# Substitutions in an antibody Fv designed against primosomal replication protein N

Target, bacterial primosomal replication protein N: MNRLQLTASVVERAAVRYTPAGVPIASATLQHRTEVVEAGIPRQVEMTIEAVAAGDASGRLEQCELGVETLFTGFLAKKSRNARTLVFHITALQDIGKD

Starting Fv: VH: QVQLVQSGAEVKKPGASVKVSCKASGYTITDYNTSWVRQAPGQGLEWMGVIFVDGSTIYAQKLQGRVTMTTDTSTSTAYMELRSLRSDDTAVYYCARLKGSGLDVWGQGTTVTVSS VL: DIQMTQSPSSLSASVGDRVTITCRASEDVYIILSWYQQKPGKAPKLLIYAADRLQTGVPSRFSGSGSGTDFTLTISSLQPEDFATYYCQQLYDRSTFGQGTKLEIK

Co-folded model of the target and the binder:
């Protein structure tokens, strides 16, 4: 099982590109900041992660307002075979903002 | 039934242009994207680009600026023009229908020879 | 551009053998990968699309697997008509083909 849920905000986006079949691919940088408990000890976690979305998820990612906290669901994979960098492949998202 | 029929072989000199036609029968060319692929003698396949049903295009980076792909919906024909030809453009040029994520119907190929 | 590297570049096999050809992408191409067979003097023929889906009319001895960067084409029981050159193609970011794998009779 490879499933990640992450509350984060979009801080920058690349232009949408299209596959030769016309499938839209959106790319973004997500910023995550939270407090977690690890081994009974509170700690701050702050990071950025590269994310991509394809098809319907691409449209939803493009609609995200910059800086607005959103719940992203997807999976992790390497950017390339020899890369140390991971990419978050978004498959679903939902707003967690105000009513 | 479904087929792509390409124009005949071409012999060109360096610096010239070539325009290869690809006529679809058994289907409407504007229902599918059309891709172009070439193969130099004794070499592998090289993707050249795709023309979308709406007329927009994506080209291989190496060919950007030298290639133009178009369609004529009234004749159900796709075209590929390669300009400023060099000897290493000598190849068989194929058109192919893109269906989903595969090139499922191919033309018979057009040999283009570039020699001085 | 995303580079596609096939292994092996050539192989010899006998009728009835199980043959495996691999394709590695330099970047993640998800499942947007196809496999083609080409015989001398002929246009390529689509075998597999979307990494593991068999094209209509292709014998079931052909199968594909993989996602991301590592992909495999398998021929479960080699037939005389399967001696050809095989190519993988990514269709995720522009498109590129692998360099080809020549399958010869032993």
């Amino acid at each position: 099982m490879n499933r990640l849920q992450l509350t984060a905000s979009v801080v920058e986006r690349a232009a949408v590109r299209y596959t030769p079949a016309g499938v839209p691919i959106a790319s973004a940088t997500l910023q995550h900041r939270t407090e977690v408990v690890e081994a009974g000890i509170p700690r701050q976690v702050e990071m950025t992660i590269e994310a991509v979305a394809a098809g319907d998820a691409s449209g939803r990612l493009e609609q995200c307002e910059l800086g607005v906290e959103t719940l992203f669901t997807g999976f992790l994979a390497k950017k390339s075979r020899n890369a140390r960098t991971l990419v978050f492949h978004i498959t679903a998202l939902q707003d967690i903002g105000k009513d | 039934q479904v087929q792509l029929v390409q124009s005949g072989a071409e012999v060109k000199k360096p610096g010239a242009s070539v325009k290869v036609s690809c006529k679809a029968s058994g289907y409407t060319i504007t229902d599918y994207n059309t891709s172009w692929v070439r193969q130099a003698p004794g070499q592998g396949l090289e993707w050249m680009g795709v023309i979308f049903v709406d007329g927009s295009t994506i080209y291989a980076q190496k060919l950007q600026g030298r290639v133009t792909m178009t369609t004529d919906t009234s004749t159900s024909t796709a075209y590929m023009e390669l300009r400023s030809l060099r000897s290493d453009d000598t190849a068989v040029y194929y058109c192919a229908r893109l269906k989903g994520s595969g090139l499922d119907v191919w033309g018979q190929g057009t040999t283009v020879t570039v020699s001085s | 551009d995303i580079q596609m590297t096939q292994s092996p570049s050539s192989l010899s096999a006998s009728v009835g053998d199980r043959v495996t050809i691999t394709c590695r992408a330099s970047e993640d191409v998800y499942i947007i990968l196809s496999w083609y067979q080409q015989k001398p003097g002929k246009a390529p023929k689509l075998l597999i699309y979307a990494a593991d889906r068999l094209q209509t009319g292709v014998p079931s001895r052909f199968s594909g697997s993989g996602s991301g960067t590592d992909f495999t084409l398998t021929i479960s029981s080699l037939q005389p008509e399967d001696f050809a050159t095989y190519y993988c193609q990514q269709l995720y970011d522009r498109s590129t083909f692998g360099q080809g794998t020549k399958l010869e009779i032993k």

The site centers on target residues R17 to I25, where two strands flank a loop at P20 and A21. It extends to target V52, A54, H89 and the stretch from A77 to R81. In the starting model, both antibody chains gather around target P20, while the light chain also reaches target R17, I25, K79, R81 and H89.

All structures and binding effects described here are computed, not measured. Numbering runs sequentially along each chain, without an antibody numbering scheme. Each variant is compared with the parent sequence, the best design up to that point.

## 1. Heavy-chain L98F and light-chain D93P

Together, L98F and D93P are predicted to be strongly deleterious. In the parent sequence, heavy-chain L98 in CDR-H3 rests against target P20 and A21, and light-chain D93 in CDR-L3 forms a salt bridge with target R17. The variant cannot be placed reliably on the target. Phenylalanine may crowd the target loop, while proline removes a charge and constrains the backbone, but their effects cannot be separated.

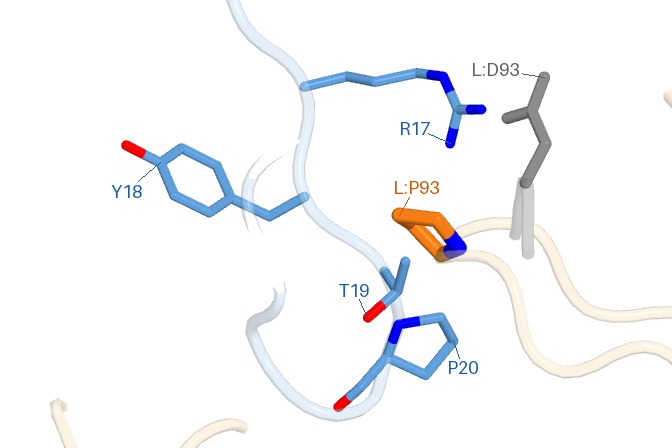
Light-chain D93P is overlaid on the parent pose, with the old side chain gray, the new one orange and target R17, Y18, T19 and P20 blue. Each close-up shows one of several predicted models, with close polar atoms joined by dashes; the discussion ignores those that don't recur across predictions.

## 2. Heavy-chain L98V and light-chain R94N

L98V with R94N is predicted to be neutral, so the parent sequence stays. The shorter heavy-chain V98 keeps its contact with target A21 but loses P20. Light-chain position 94, in CDR-L3, only grazes target P20 with either residue. Elsewhere, heavy-chain F52 trades target G22 for Y18, and light-chain Y30 gains target A54, which may offset the lost packing.

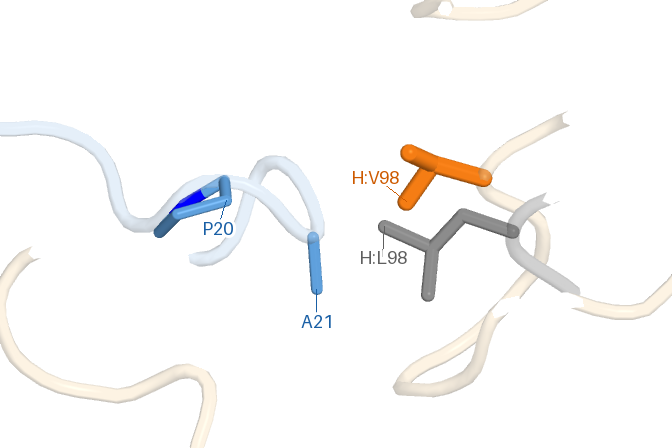
Heavy-chain L98V is shown beside target P20 and A21.

## 3. Light-chain Y92E and D93G

The combination of Y92E and D93G is strongly disfavored by the calculation. Light-chain Y92 in CDR-L3 lies against target R17 and I25 and makes a backbone hydrogen bond to R17, the arginine that light-chain D93 also engages. No dependable model of the new complex emerges. An acid at position 92 apparently cannot make up for losing both the aromatic ring and the neighboring aspartate, and glycine may also loosen the loop.

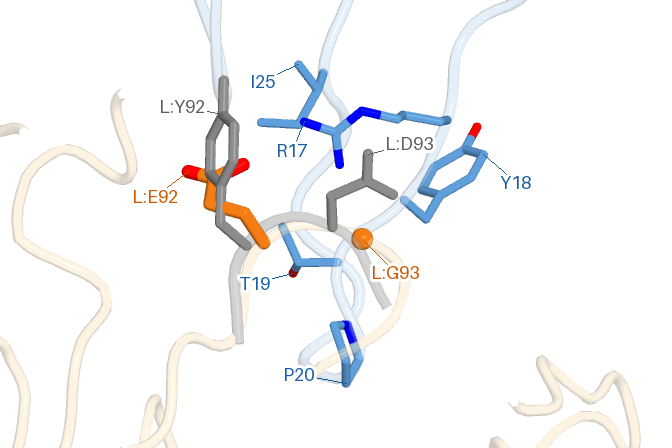
Light-chain Y92E and D93G are overlaid on the parent pose near target R17 to P20 and I25.

## 4. Heavy-chain V50S

With V50S, predicted binding is weaker. Heavy-chain V50 in CDR-H2 helps form a nonpolar pocket around target P20, along with heavy-chain W47, F52 and L98 and light-chain L91. The variant's binding mode is uncertain, but a small, polar serine is probably a poor partner for the hydrocarbon face of a proline ring.

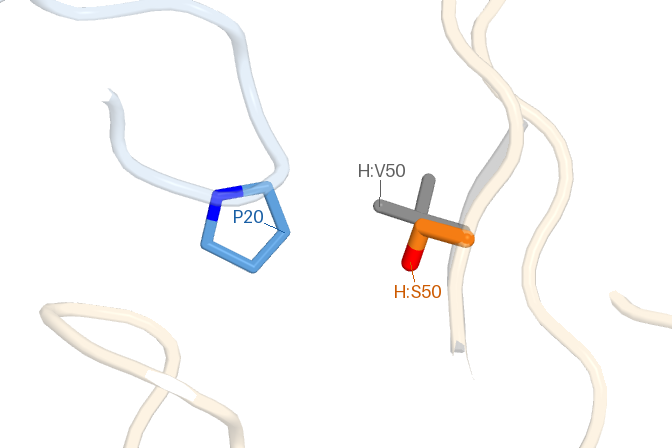
Heavy-chain V50S is superimposed on the parent pose beside target P20.

## 5. Light-chain D93N

D93N is predicted to be deleterious. Asparagine has nearly the same shape as aspartate but lacks the charge behind the salt bridge to target R17. Although the new contacts cannot be assigned with confidence, so conservative a substitution suggests that the negative charge itself matters at light-chain position 93.

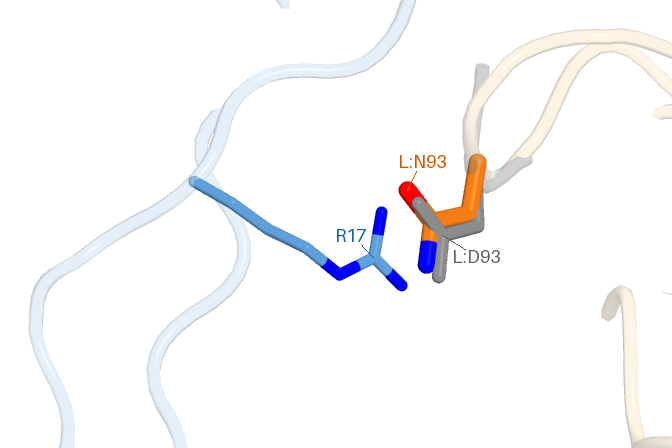
Light-chain D93N is superimposed on the parent pose beside target R17.

## 6. Light-chain Y92K

Y92K is disfavored by the calculation. It removes the ring that covers target R17 and I25 and introduces a positive charge near that arginine. The resulting complex is too uncertain to interpret. Since the variants carrying glutamate and lysine here both fare poorly, lost aromatic packing is a plausible common cause.

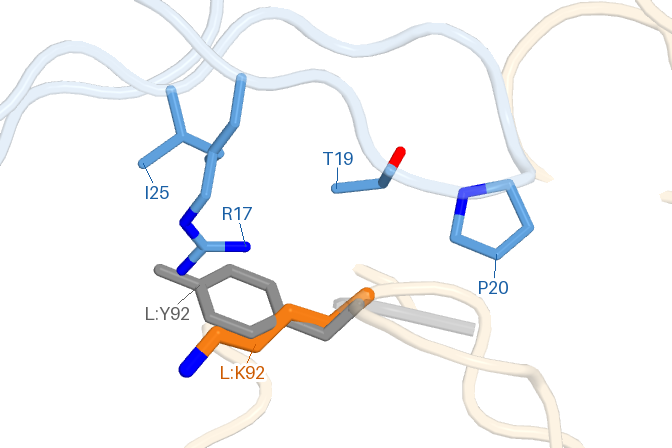
Light-chain Y92K appears with target R17, T19, P20 and I25.

## 7. Heavy-chain I58K and K99E

Combining I58K with K99E weakens predicted binding. Heavy-chain I58 in CDR-H2 offers a nonpolar surface to target Y18, whereas heavy-chain K99 in CDR-H3 has no consistent target contact. The variant has no trustworthy placement. Lysine may suit the tyrosine ring less well than isoleucine does, or the charge reversal may disturb CDR-H3, and neither substitution is tested alone.

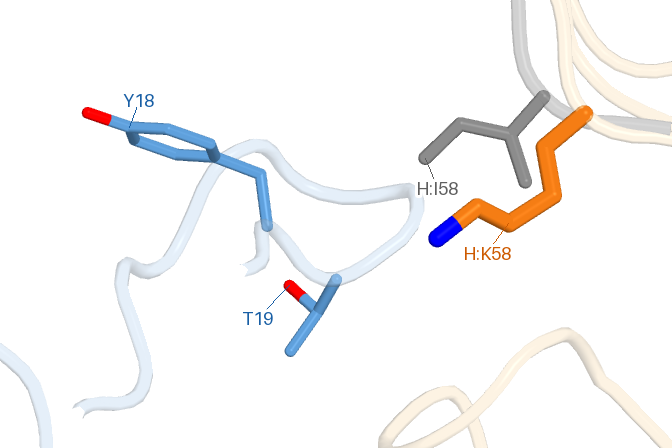
Heavy-chain I58K appears with target Y18 and T19.

## 8. Heavy-chain V50L

V50L is predicted to be deleterious, and the starting design remains the parent sequence. Leucine preserves the nonpolar character of the valine that meets target P20, yet the calculation finds no convincing complex. Taken with the serine result, this suggests that heavy-chain position 50 needs a particular size and shape as well as hydrophobicity.

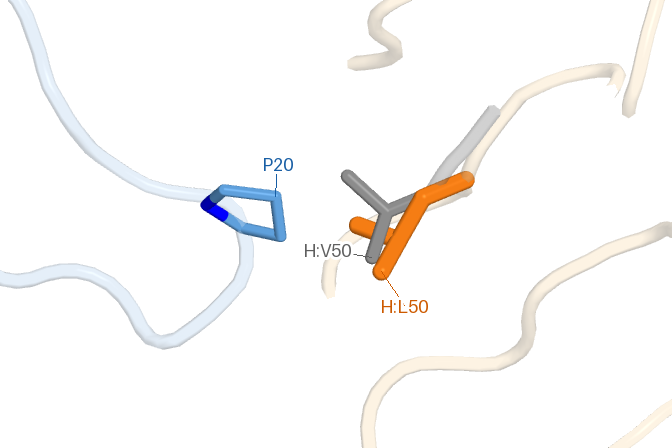
Heavy-chain V50L is shown with target P20.

## 9. Light-chain I32F

I32F is predicted to be beneficial, and this variant becomes the parent sequence. Light-chain I32 in CDR-L1 makes only glancing contact with target T19, whereas phenylalanine settles against target V23. The longer aromatic side chain likely reaches a nonpolar surface that isoleucine leaves uncovered.

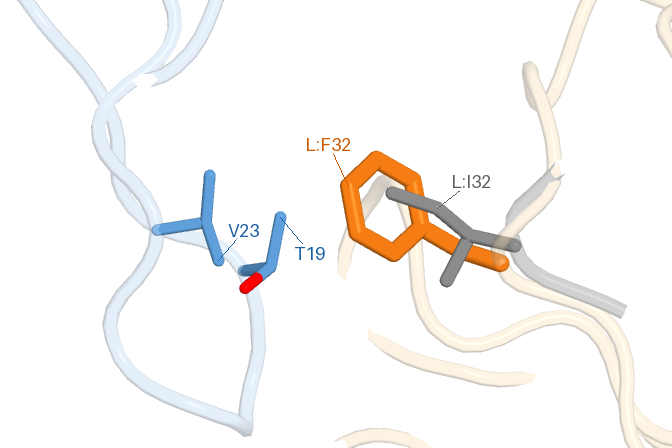
Light-chain I32F is shown with target T19 and V23.

## 10. Heavy-chain F52S and light-chain Y30W

F52S paired with Y30W is disfavored by the calculation. In the parent sequence, light-chain Y30 in CDR-L1 contacts target V52 and H89 and hydrogen-bonds to H89. Tryptophan loses that bond but spreads across target I25, V52, A53, A54 and H89, and light-chain F32 gains target T19.

In CDR-H2, serine gives up the contacts of heavy-chain F52 with target P20 and G22. Heavy-chain W47 and light-chain L91 lose target P20 as well. Opening the proline pocket may outweigh the added surface, although tryptophan could itself be unfavorable.

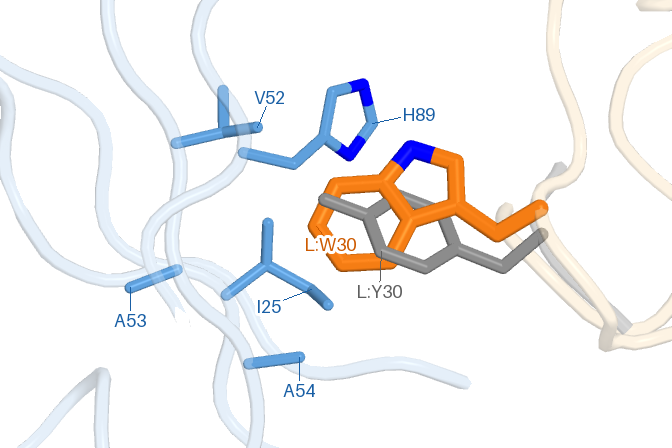
Light-chain Y30W appears with target I25, V52, A53, A54 and H89.

## 11. Light-chain R94V

R94V makes predicted binding weaker. Arginine and valine both merely brush target P20, so the contacts do not explain the result.

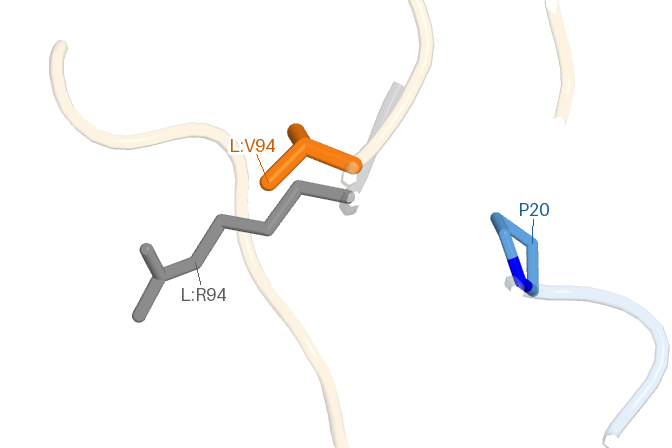
Light-chain R94V is shown near target P20.

## 12. Light-chain Y30D

Y30D is predicted to be deleterious. The tyrosine's packing against target V52 and H89 disappears along with its hydrogen bond, aspartate finds no lasting partner, and the Fv adopts a different pose. A short, charged side chain is probably costly to bury against this partly nonpolar patch.

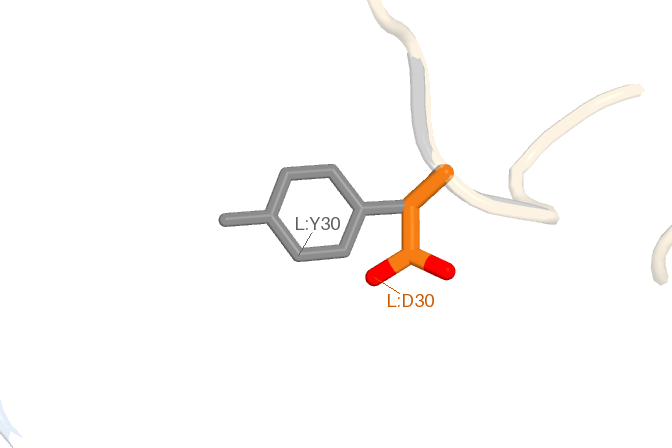
Light-chain Y30D is shown with the parent overlaid on the new pose and no target residue close enough to draw.

## 13. Heavy-chain S101T and light-chain R94P

With S101T and R94P together, predicted binding is weaker. Heavy-chain position 101 in CDR-H3 has no persistent target contact before or after, and light-chain position 94 stays at the fringe of target P20. Proline might strain CDR-L3, but the contacts offer no explanation and neither substitution can be singled out.

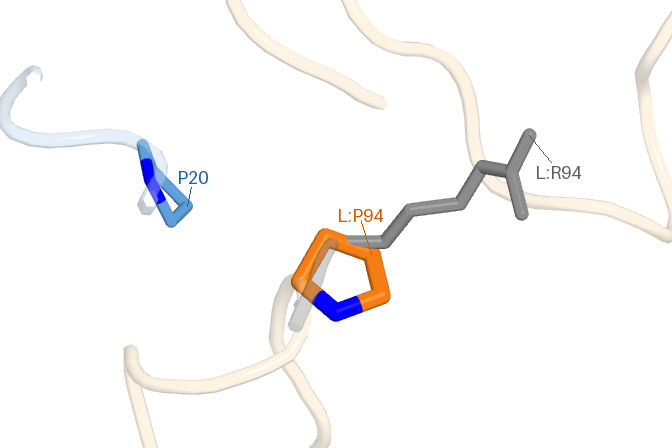
Light-chain R94P is shown near target P20.

## 14. Heavy-chain F52Y

F52Y is predicted to be neutral and is not carried forward. Tyrosine retains the packing against target P20 and adds a hydrogen bond to the backbone of target T19, but loses target G22. Light-chain F32 gains target T19, while heavy-chain W47 loses target P20. These changes appear to cancel, a reminder that a new hydrogen bond must also repay the cost of removing its partners from water.

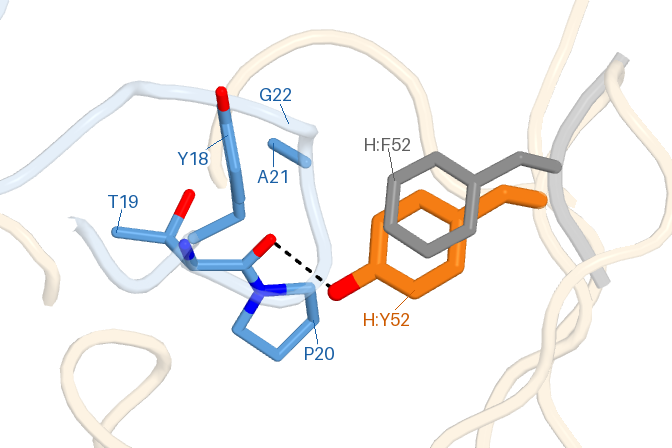
Heavy-chain F52Y appears with target Y18 through G22.

## 15. Light-chain Y30L

Y30L is strongly favored by the calculation and joins light-chain I32F in the parent sequence. Leucine still lies against target H89, although the hydrogen bond to it and the contact with target V52 are gone. Heavy-chain F52 gains contact with target Y18.

The local contacts alone do not account for so large a gain. Considering the tyrosine, tryptophan and aspartate versions, one inference is that a medium-sized nonpolar residue here lets the whole Fv seat better.

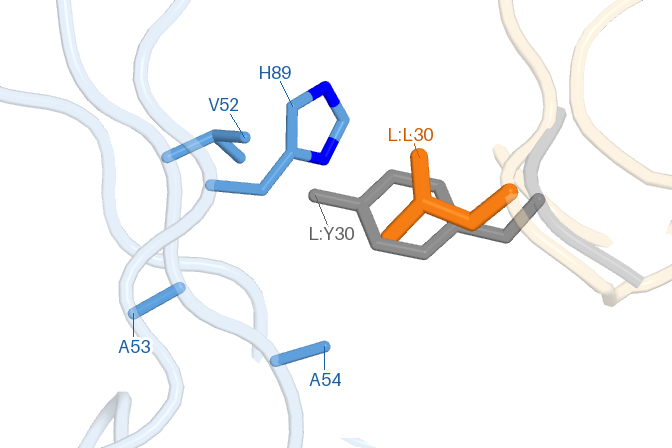
Light-chain Y30L appears with target V52, A53, A54 and H89.

## 16. Light-chain F32W and L91V

F32W with L91V is predicted to be deleterious. Light-chain F32 contacts target V23 and A54 in the current parent sequence, and tryptophan reaches those same residues. In CDR-L3, shortening light-chain L91 replaces its packing against target P20 with marginal contact at target T19 and P20. Heavy-chain F52 also loses target Y18. A looser proline pocket is a plausible cause, though the bulk of tryptophan may contribute.

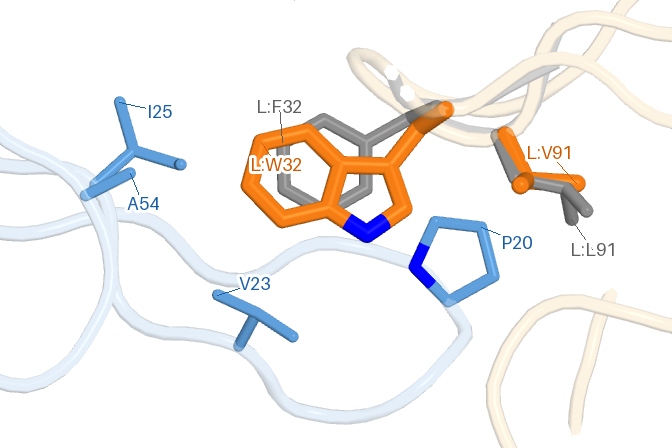
Light-chain F32W and L91V are shown with target P20, V23, I25 and A54.

## 17. Heavy-chain L98I and light-chain R94S

With L98I and R94S, predicted binding is stronger, and both substitutions are kept. Heavy-chain I98 meets target P20 and A21 just as leucine does, and light-chain S94 remains peripheral to target P20. Heavy-chain F52 gains target T19, while heavy-chain W47 loses target P20. Isoleucine's branching may fit the loop better, or serine may help by removing a positive charge from the CDR that faces target R17. The gain can be assigned only to the pair.

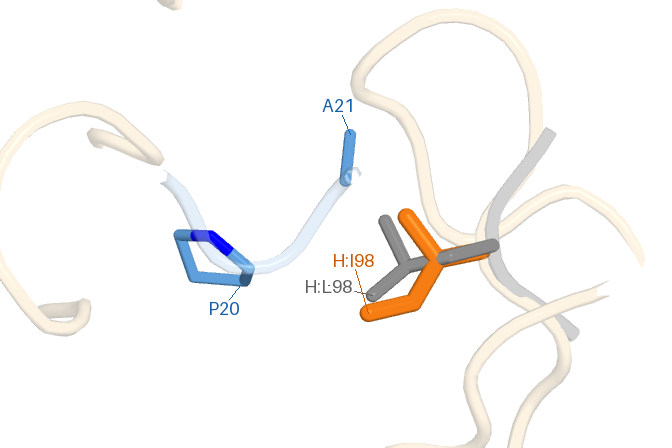
Heavy-chain L98I is shown beside target P20 and A21.

## The final design

Variant 17 is the best overall, with much stronger predicted binding than the starting Fv and a confidently modelled interface. It carries heavy-chain L98I and light-chain Y30L, I32F and R94S.

Final Fv: VH: QVQLVQSGAEVKKPGASVKVSCKASGYTITDYNTSWVRQAPGQGLEWMGVIFVDGSTIYAQKLQGRVTMTTDTSTSTAYMELRSLRSDDTAVYYCARIKGSGLDVWGQGTTVTVSS VL: DIQMTQSPSSLSASVGDRVTITCRASEDVLIFLSWYQQKPGKAPKLLIYAADRLQTGVPSRFSGSGSGTDFTLTISSLQPEDFATYYCQQLYDSSTFGQGTKLEIK

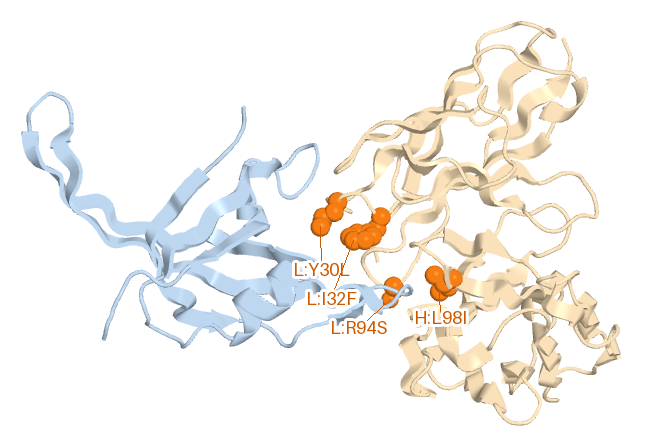
The final complex shows the target in pale blue and the Fv in pale orange, with side chains that differ from the start as orange spheres.

## What the predictions favor against this target

Around target P20, the predictions favor a closely fitted nonpolar pocket: valine at heavy-chain 50, an aromatic ring at heavy-chain 52, a branched aliphatic residue at heavy-chain 98 and leucine at light-chain 91. The evidence for the last two comes only from paired substitutions. At target R17, they favor the ring of light-chain Y92 beside the negative charge of light-chain D93.

The clearest predicted gains come from nonpolar residues in CDR-L1, with light-chain L30 against target H89 and light-chain F32 against target V23. Several polar contacts appear in both the starting and final models but remain untested: heavy-chain N33 with the target P20 backbone, light-chain D28 with target K79 and H89, and light-chain framework D70 with target R81.

The calculations argue against serine or leucine at heavy-chain 50, aspartate at light-chain 30, a charged residue at light-chain 92 and removal of the acid at light-chain 93. At light-chain 94, small polar residues appear in neutral or favored pairs, whereas valine alone and proline in a pair are disfavored. Overall, the predictions favor side chains of well-matched size over added bulk, with the pocket around target P20 and the salt bridge to target R17 preserved.